How does a small protein grip a surface where hydrophobic side chains are scattered among exposed backbone, small polar groups and charges? Burying the first is useful, but covering the others without offering partners is costly. This is the problem that a CBS domain-containing protein poses to a 69-residue minibinder.

Target sequence: MSTTLERPSTDLTVGELMQPPGLQISDDATADTAMDVLLSSGTGHLLVRDEDGRCAGLLTRLHLAPFQARSWYTEHTRVRDIRHDRGPFATASMPVALAATAMRSRGLDAWPVIDHDGHAIGLLTA

Starting binder: SPPRILVEFEAVDEKKKILTLRAKSDPKEIIIFQPSPSKKLKTPIKTLEPGKDYYLVDAGNNRIVLIEK

Co-folded model of the target and the binder:
């Protein structure tokens, strides 16, 4: 019978700490729709998926600030054409200590977690 | 008026708690919502009817509510 191995708390993985992904929109969404989703949901960020369903990034209110006033421009700008936080992303097997260092070095408050196929499976928050 | 977006409820994967919503103002736009401790769903999933319209609204305290149109 195998003894259950105890791991020190410093070996905690991203998968063990992450939250479910929350809200996701497509990279083909308009700036208007993205802003409407952010404001209506009360979230500070949205995960972005590409046309294949893979995580393409994380969009925040700061990224959308130039598009606050509705116009022909915001009706025709797509999320894929807005600067937002793009990869690389975390994986579930990544040690939390390593992820925390990477997030601090990149100035990230939230970091998408992806599976082997590139789909968002979680979100690590500071 | 309060910020809210009109969506159509398309489907739920009840095991994974993944909701699929369609924006009514942009019918090609699909919004995926997987509730988490940081953004919960207040509306009981079993009350949601596929094909029906709801307002997606911030209910405070890290919660979203889907309100029947």
């Amino acid at each position: 019978m195998s003894t259950t191995l105890e791991r020190p708390s410093t070996d905690l993985t991203v998968g063990e700490l992450m939250q479910p992904p929350g809200l996701q929109i497509s990279d083909d969404a308009t700036a208007d729709t993205a802003m409407d989703v952010l404001l209506s949901s009360g979230t500070g960020h949205l995960l972005v998926r590409d046309e294949d369903g893979r995580c393409a990034g994380l969009l925040t209110r700061l990224h959308l600030a130039p598009f606050q006033a509705r116009s022909w421009y915001t009706e025709h700008t797509r999320v894929r054409d807005i600067r937002h936080d793009r990869g690389p992303f975390a994986t579930a097997s990544m040690p939390v200590a390593l992820a925390a260092t990477a997030m601090r070095s990149r100035g990230l408050d939230a970091w998408p977690v992806i599976d082997h196929d590139g789909h968002a499976i979680g979100l690590l928050t500071a | 008026s309060p910020p809210r977006i009109l969506v159509e409820f398309e489907a739920v994967d009840e095991k994974k708690k993944i909701l699929t919503l369609r924006a009514k103002s942009d019918p090609k736009e699909i919004i995926i919502f997987q509730p988490s401790p940081s953004k919960k769903l207040k509306t009981p999933i079993k009350t949601l009817e596929p094909g029906k319209d709801y307002y997606l609204v911030d209910a405070g305290n890290n919660r979203i509510v889907l309100i029947e149109k």

Nothing here is measured in a lab; every structure and every effect is a computed prediction. Each candidate is made from and compared with the reference, the best design so far, which is initially the starting binder.

## Tyrosine at 31

What does I31Y do in the binder's third strand? It is computed to be strongly unfavorable. Ile31 rests against target Val37, whereas the tyrosine candidate has no reliably predicted placement. A large ring with a polar tip probably fits this spot poorly.

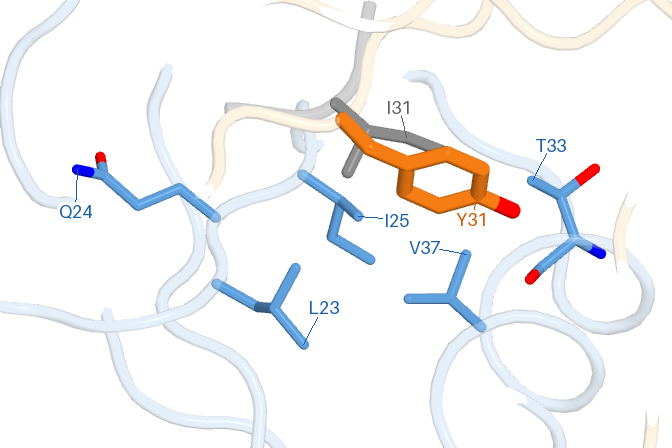
I31Y laid onto the reference pose, with the old side chain gray, the new one orange and target residues, including Ile25 and Val37, blue. These views use one predicted model apiece and draw its polar contacts as dashes; the text goes by what most predictions agree on, which may be fewer bonds.

## Alanine and methionine

What about I31A with F33M, on the same strand? This pair is also computed to be highly unfavorable. Ile31 and Phe33 cover target Val37 and Leu23, and without them the binding geometry is uncertain. Lost hydrophobic packing is plausible, though neither substitution can be singled out.

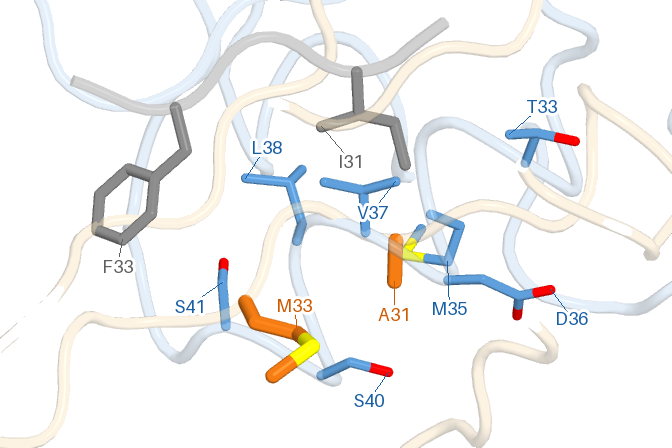
I31A and F33M overlaid on the reference pose, with target Asp36, Val37 and Ser41.

## Arginine at 26

Does reversing a loop charge with D26R matter? The effect is computed to be large and unfavorable. Asp26 only grazes target Thr30, Thr33 and Arg78, yet the arginine candidate yields no trustworthy complex. Repulsion from Arg78 is one possible reason.

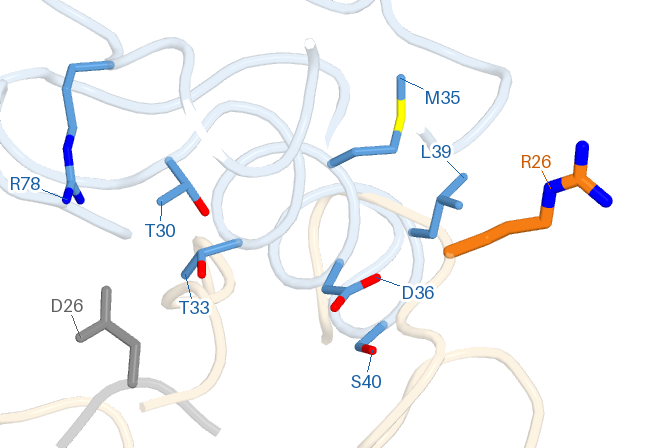
D26R placed on the reference pose, with target Thr30, Thr33 and Arg78.

## Glycine and asparagine

How do the loop substitutions E29G and S36N fare together? They are computed to be very unfavorable. Glu29 hydrogen-bonds to target Ser26 and touches Ala29, while binder Ser36 lies against target Pro20. With no dependable structure for the candidate, the loss cannot be assigned to either position.

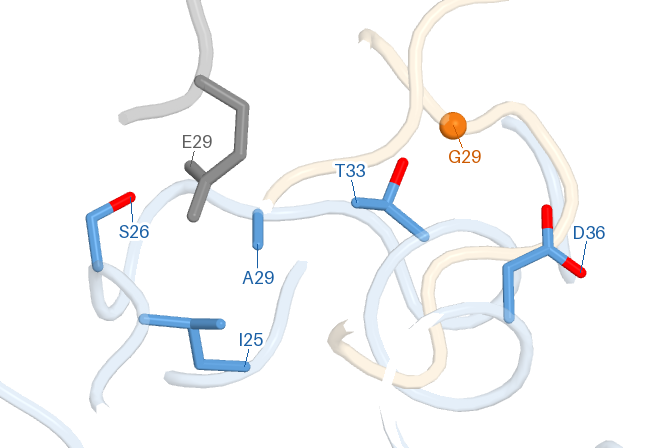
E29G superimposed on the reference pose, with target Ser26 and Ala29.

## Tyrosine at 30

And I30Y, in the third strand? It is computed to be unfavorable by a wide margin. Ile30 hydrogen-bonds to target Arg49 through its backbone, which tyrosine could in principle also do. The contacts do not explain why the candidate's placement becomes uncertain.

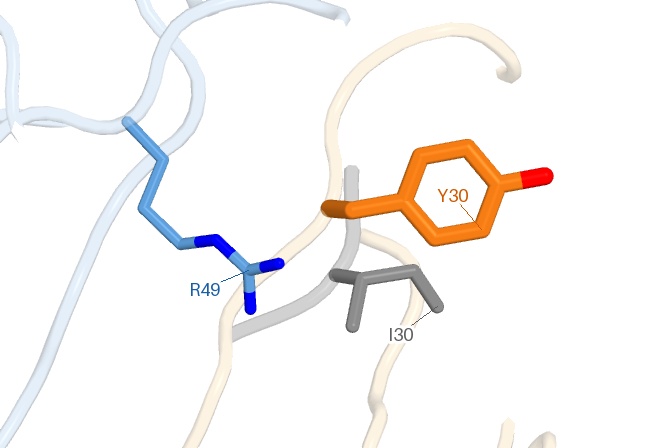
I30Y with target Arg49.

## Asparagine at 56

What follows from L56N, which changes polarity more than size? The result is computed to be strongly unfavorable. Leu56, in the fourth strand, leans on target Ser40 and Ser41, and no convincing arrangement emerges with asparagine. Despite their hydroxyls, these serines may offer mainly a packing surface here.

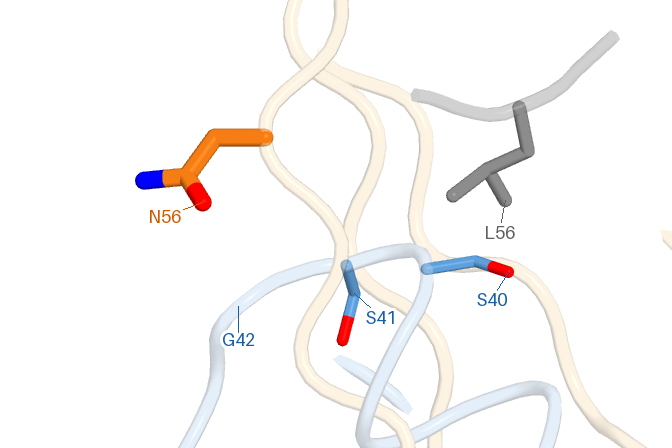
L56N laid onto the reference pose, with target Ser40, Ser41 and Gly42.

## Leucine at 31

Can the target tell isomers apart, as in I31L? Apparently so: the substitution is computed to be unfavorable. Leu31 keeps target Val37 and adds Ile25, and binder Ile32 reaches target Arg49, but binder Glu29 loses a hydrogen bond to target Ser26. Moving the branch may shift the strand, so added contacts need not mean a better fit.

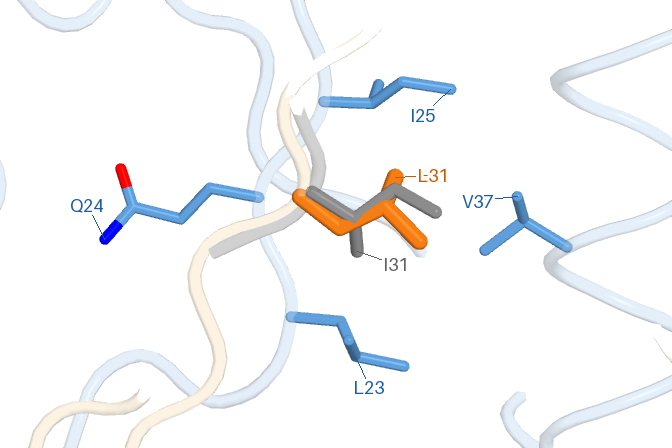
I31L among target Leu23, Gln24, Ile25 and Val37.

## Lysine at 25

What happens when S25K adds a positive charge to a loop? It is computed to be strongly favorable, and this candidate becomes the reference. Ser25 has no steady partner, whereas Lys25 forms a salt bridge with target Asp32, the likely source of the gain.

Nearby, binder Glu29 trades its hydrogen bonds with target Ser26 for one with Thr33. Binder Ile30 now pairs backbone to backbone with target Ser26, and binder Ile32 meets target Arg49.

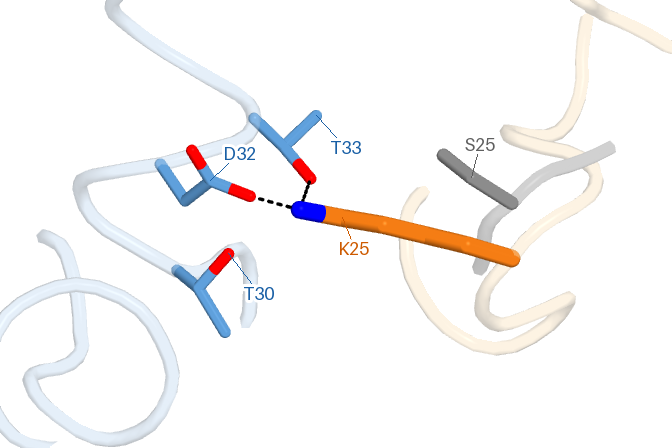
S25K with target Thr30, Asp32 and Thr33.

## Valine and lysine

How does the new reference respond to R4V with S36K? These loop substitutions are computed to be highly unfavorable. The backbone of Arg4 bonds to target Ser40, and binder Ser36 touches target Pro20, but the candidate cannot be placed reliably. Either substitution could be responsible.

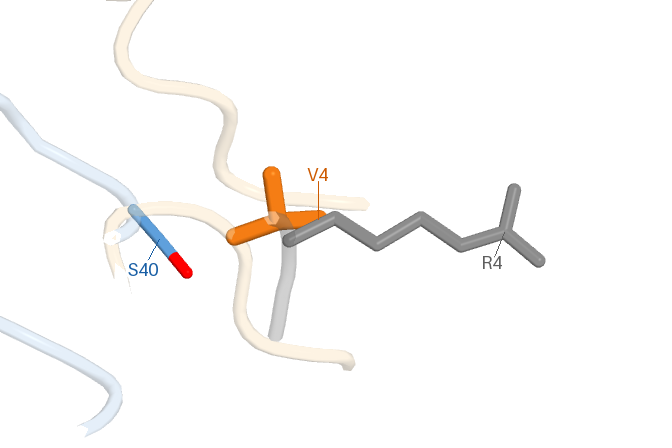
R4V overlaid on the reference pose, with target Ser40.

## Valine at 24

What does K24V do, next door to Lys25? It is computed to be very unfavorable. Loop residue Lys24 has no lasting contact with the target, yet valine leaves the complex ill defined. The contacts offer no explanation.

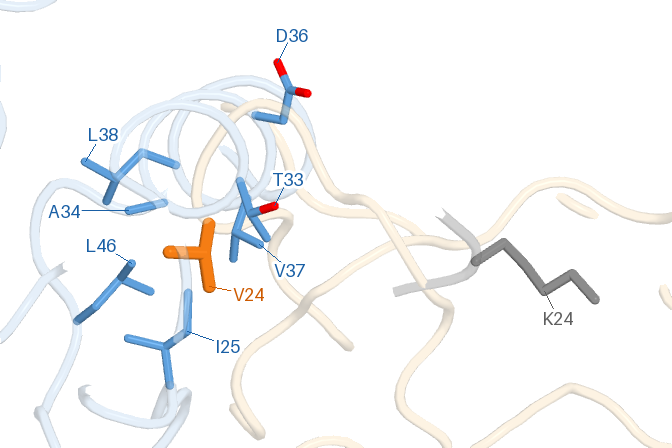
K24V placed on the reference pose, with target Thr33, Asp36 and Val37.

## Valine and leucine

And if K24V comes with K39L? The pair is computed to be favorable, and both substitutions enter the reference. Val24 still has no steady partner. In its own loop, Lys39 hydrogen-bonds to the backbone of target Ser41, whereas Leu39 nestles against target Leu23 and Thr43.

Binder Phe33 also gains target Gly22, and binder Ser38 bonds to target Gln19, while binder Ile32 loses its packing against target Gln24. Since K24V alone fares badly, leucine appears to drive the gain, probably by covering nonpolar surface.

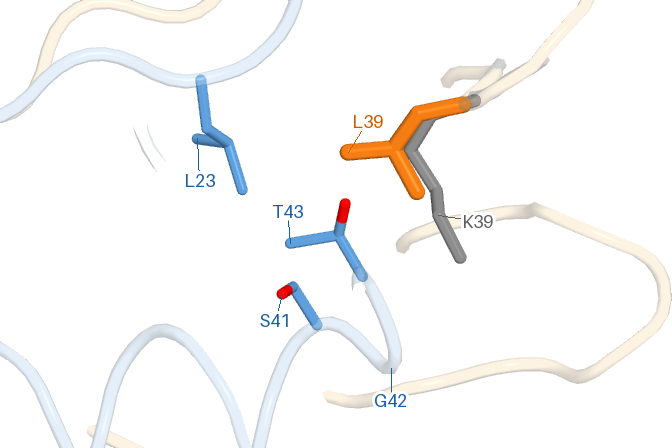
K39L with target Leu23, Ser41, Gly42 and Thr43.

## Two threonines

What comes of P3T with D58T? The combination is computed to be strongly unfavorable. Loop residue Thr3 keeps proline's contact with target Leu39 and adds Ser40. In the fourth strand, Thr58 retains the backbone bond to target Ser40 and the contact with Ser41, but loses Gly42. That loss, or the loss of proline's rigidity, may contribute, though such small contact changes hardly explain the size of the effect.

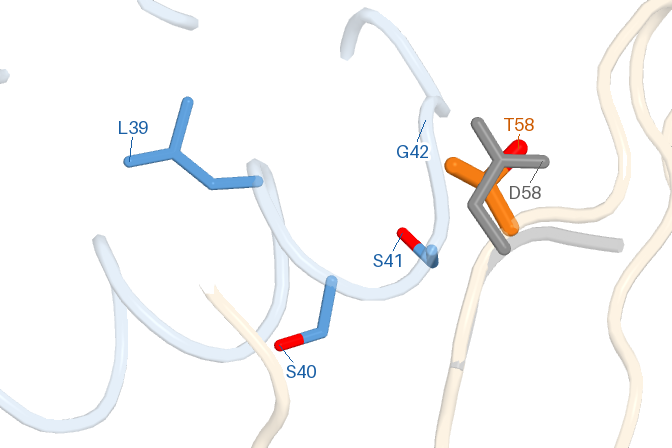
D58T with target Leu39, Ser40, Ser41 and Gly42.

## Valine and tryptophan

Suppose D26V and E29W make two acidic loop positions hydrophobic: what then? The outcome is computed to be highly unfavorable. Asp26 brushes target Arg78, while binder Glu29 touches target Ala29 and hydrogen-bonds to Thr30 and Thr33. No credible pose remains, perhaps because greasy bulk suits this polar patch poorly.

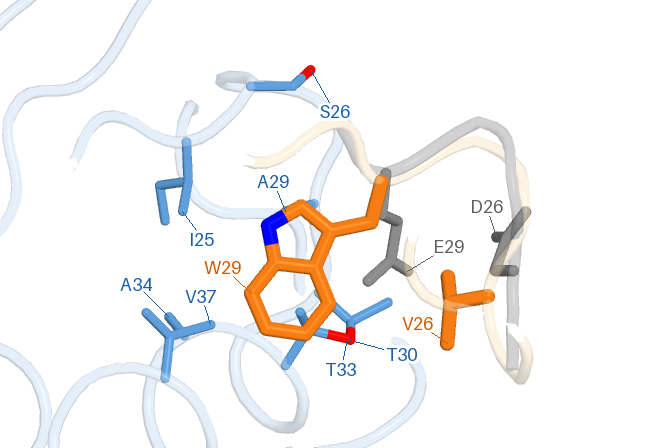
E29W and D26V laid onto the reference pose, with target Ala29, Thr30 and Thr33.

## Lysine and glutamine

Where does I30K with D58Q land? It is computed to be about neutral, so the reference stays. Lys30 only skims target Gln24, Ile25 and Ser26, where Ile30 has a backbone bond to Ser26. Gln58 preserves aspartate's contacts with target Ser40, Ser41 and Gly42. The substitutions could each be harmless here, or could offset one another.

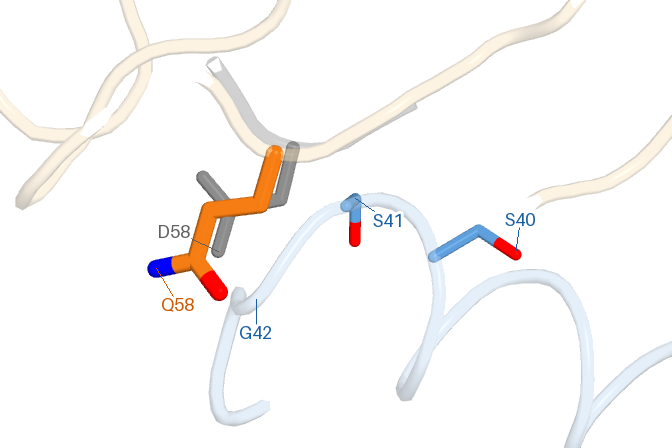
D58Q with target Ser40, Ser41 and Gly42.

## Glutamate at 31

How does a charge in the third strand, I31E, compare? It is computed to be very unfavorable. Ile31 sits against target Ile25 and Val37; Glu31 instead forms a salt bridge with target Arg49 and a backbone bond with Gln24. Binder Asp26 also gains bonds to target Thr30 and Arg78.

However, binder Ile32 loses its backbone pairing with Gln24, and binder Phe33 and Glu29 leave target Leu23 and Ala29, respectively. The new polar bonds seemingly cannot repay a shifted strand and lost packing.

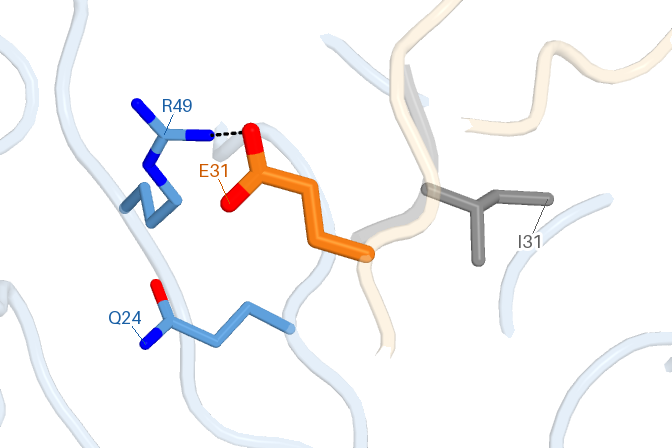
I31E with target Gln24 and Arg49, the old binder laid onto the new pose.

## Glycine at 29

What does E29G do on its own? It is computed to be favorable and joins the reference. Gly29 scarcely reaches target Ala29 and Thr33, giving up glutamate's hydrogen bonds to Thr30 and Thr33. In exchange, binder Asp26 hydrogen-bonds to target Thr30 and forms a salt bridge with Arg78.

Glycine may give the loop room or flexibility to settle. The earlier result with S36N may therefore reflect that partner substitution or the different reference.

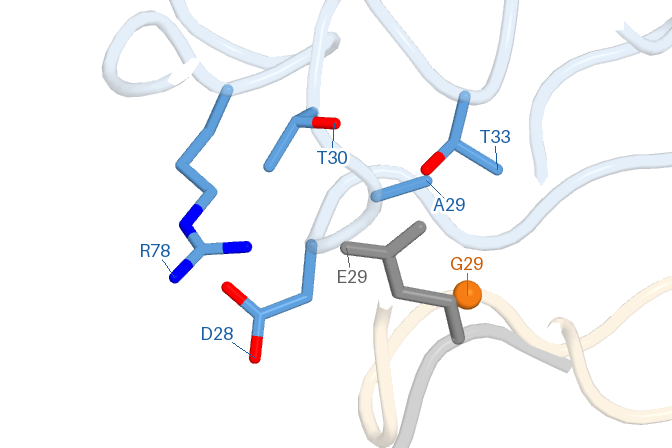
E29G with target Ala29, Thr30, Thr33 and Arg78.

## Glutamine at 58

And D58Q on its own? It is computed to be strongly unfavorable. Asp58 pairs with the backbone of target Ser40 and lies against Ser41 and Gly42, while the glutamine candidate has no dependable placement. The earlier neutral candidate carries Lys30 and Glu29, so context seems to matter, though the contacts do not show how.

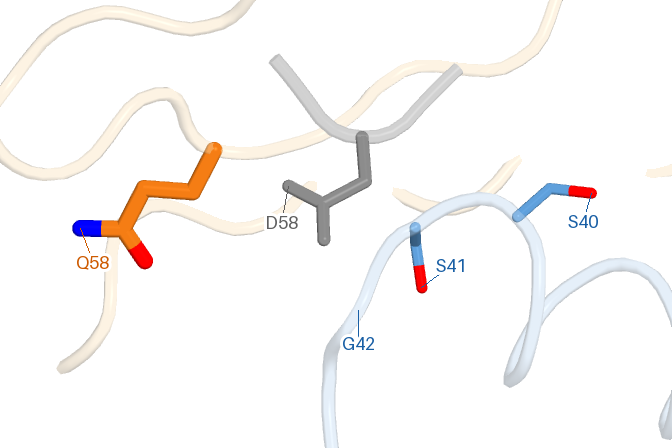
D58Q overlaid on the reference pose, with target Ser40, Ser41 and Gly42.

## What this target wants

The best design overall carries K24V, S25K, E29G and K39L, and is computed to be far more favorable than the start, with a confidently predicted interface.

Final binder: SPPRILVEFEAVDEKKKILTLRAVKDPKGIIIFQPSPSLKLKTPIKTLEPGKDYYLVDAGNNRIVLIEK

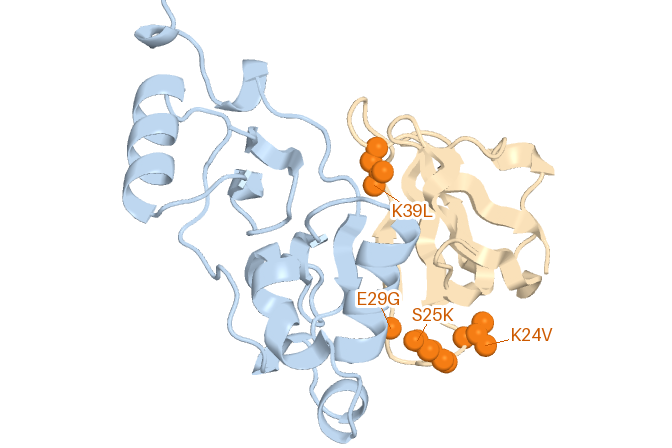
The whole final complex, with the target pale blue, the binder pale orange and side chains that differ from the start as orange spheres.

The predictions favor a binder whose residues 30, 32 and 34 pair with the backbone of target Ser26, Gln24 and Gly22. Hydrophobic side chains flank this seam: isoleucine at 31 against target Val37, phenylalanine at 33 and leucine at 39 against target Leu23, and leucine at 56 against target Ser40 and Ser41. The backbones of binder Arg4, Ile5 and Asp58 hold Ser40 as well.

At the polar edge, they favor complementary charges, with binder Lys25 facing target Asp32 and Asp36, binder Asp26 facing target Arg78, and binder Lys28 facing target Asp28, in a loop with glycine at 29. They disfavor tyrosine, glutamate or even leucine at 31, tyrosine at 30, arginine at 26 and asparagine at 56, and they suggest caution in replacing Asp58 or in trading strand pairing and hydrophobic packing for a salt bridge.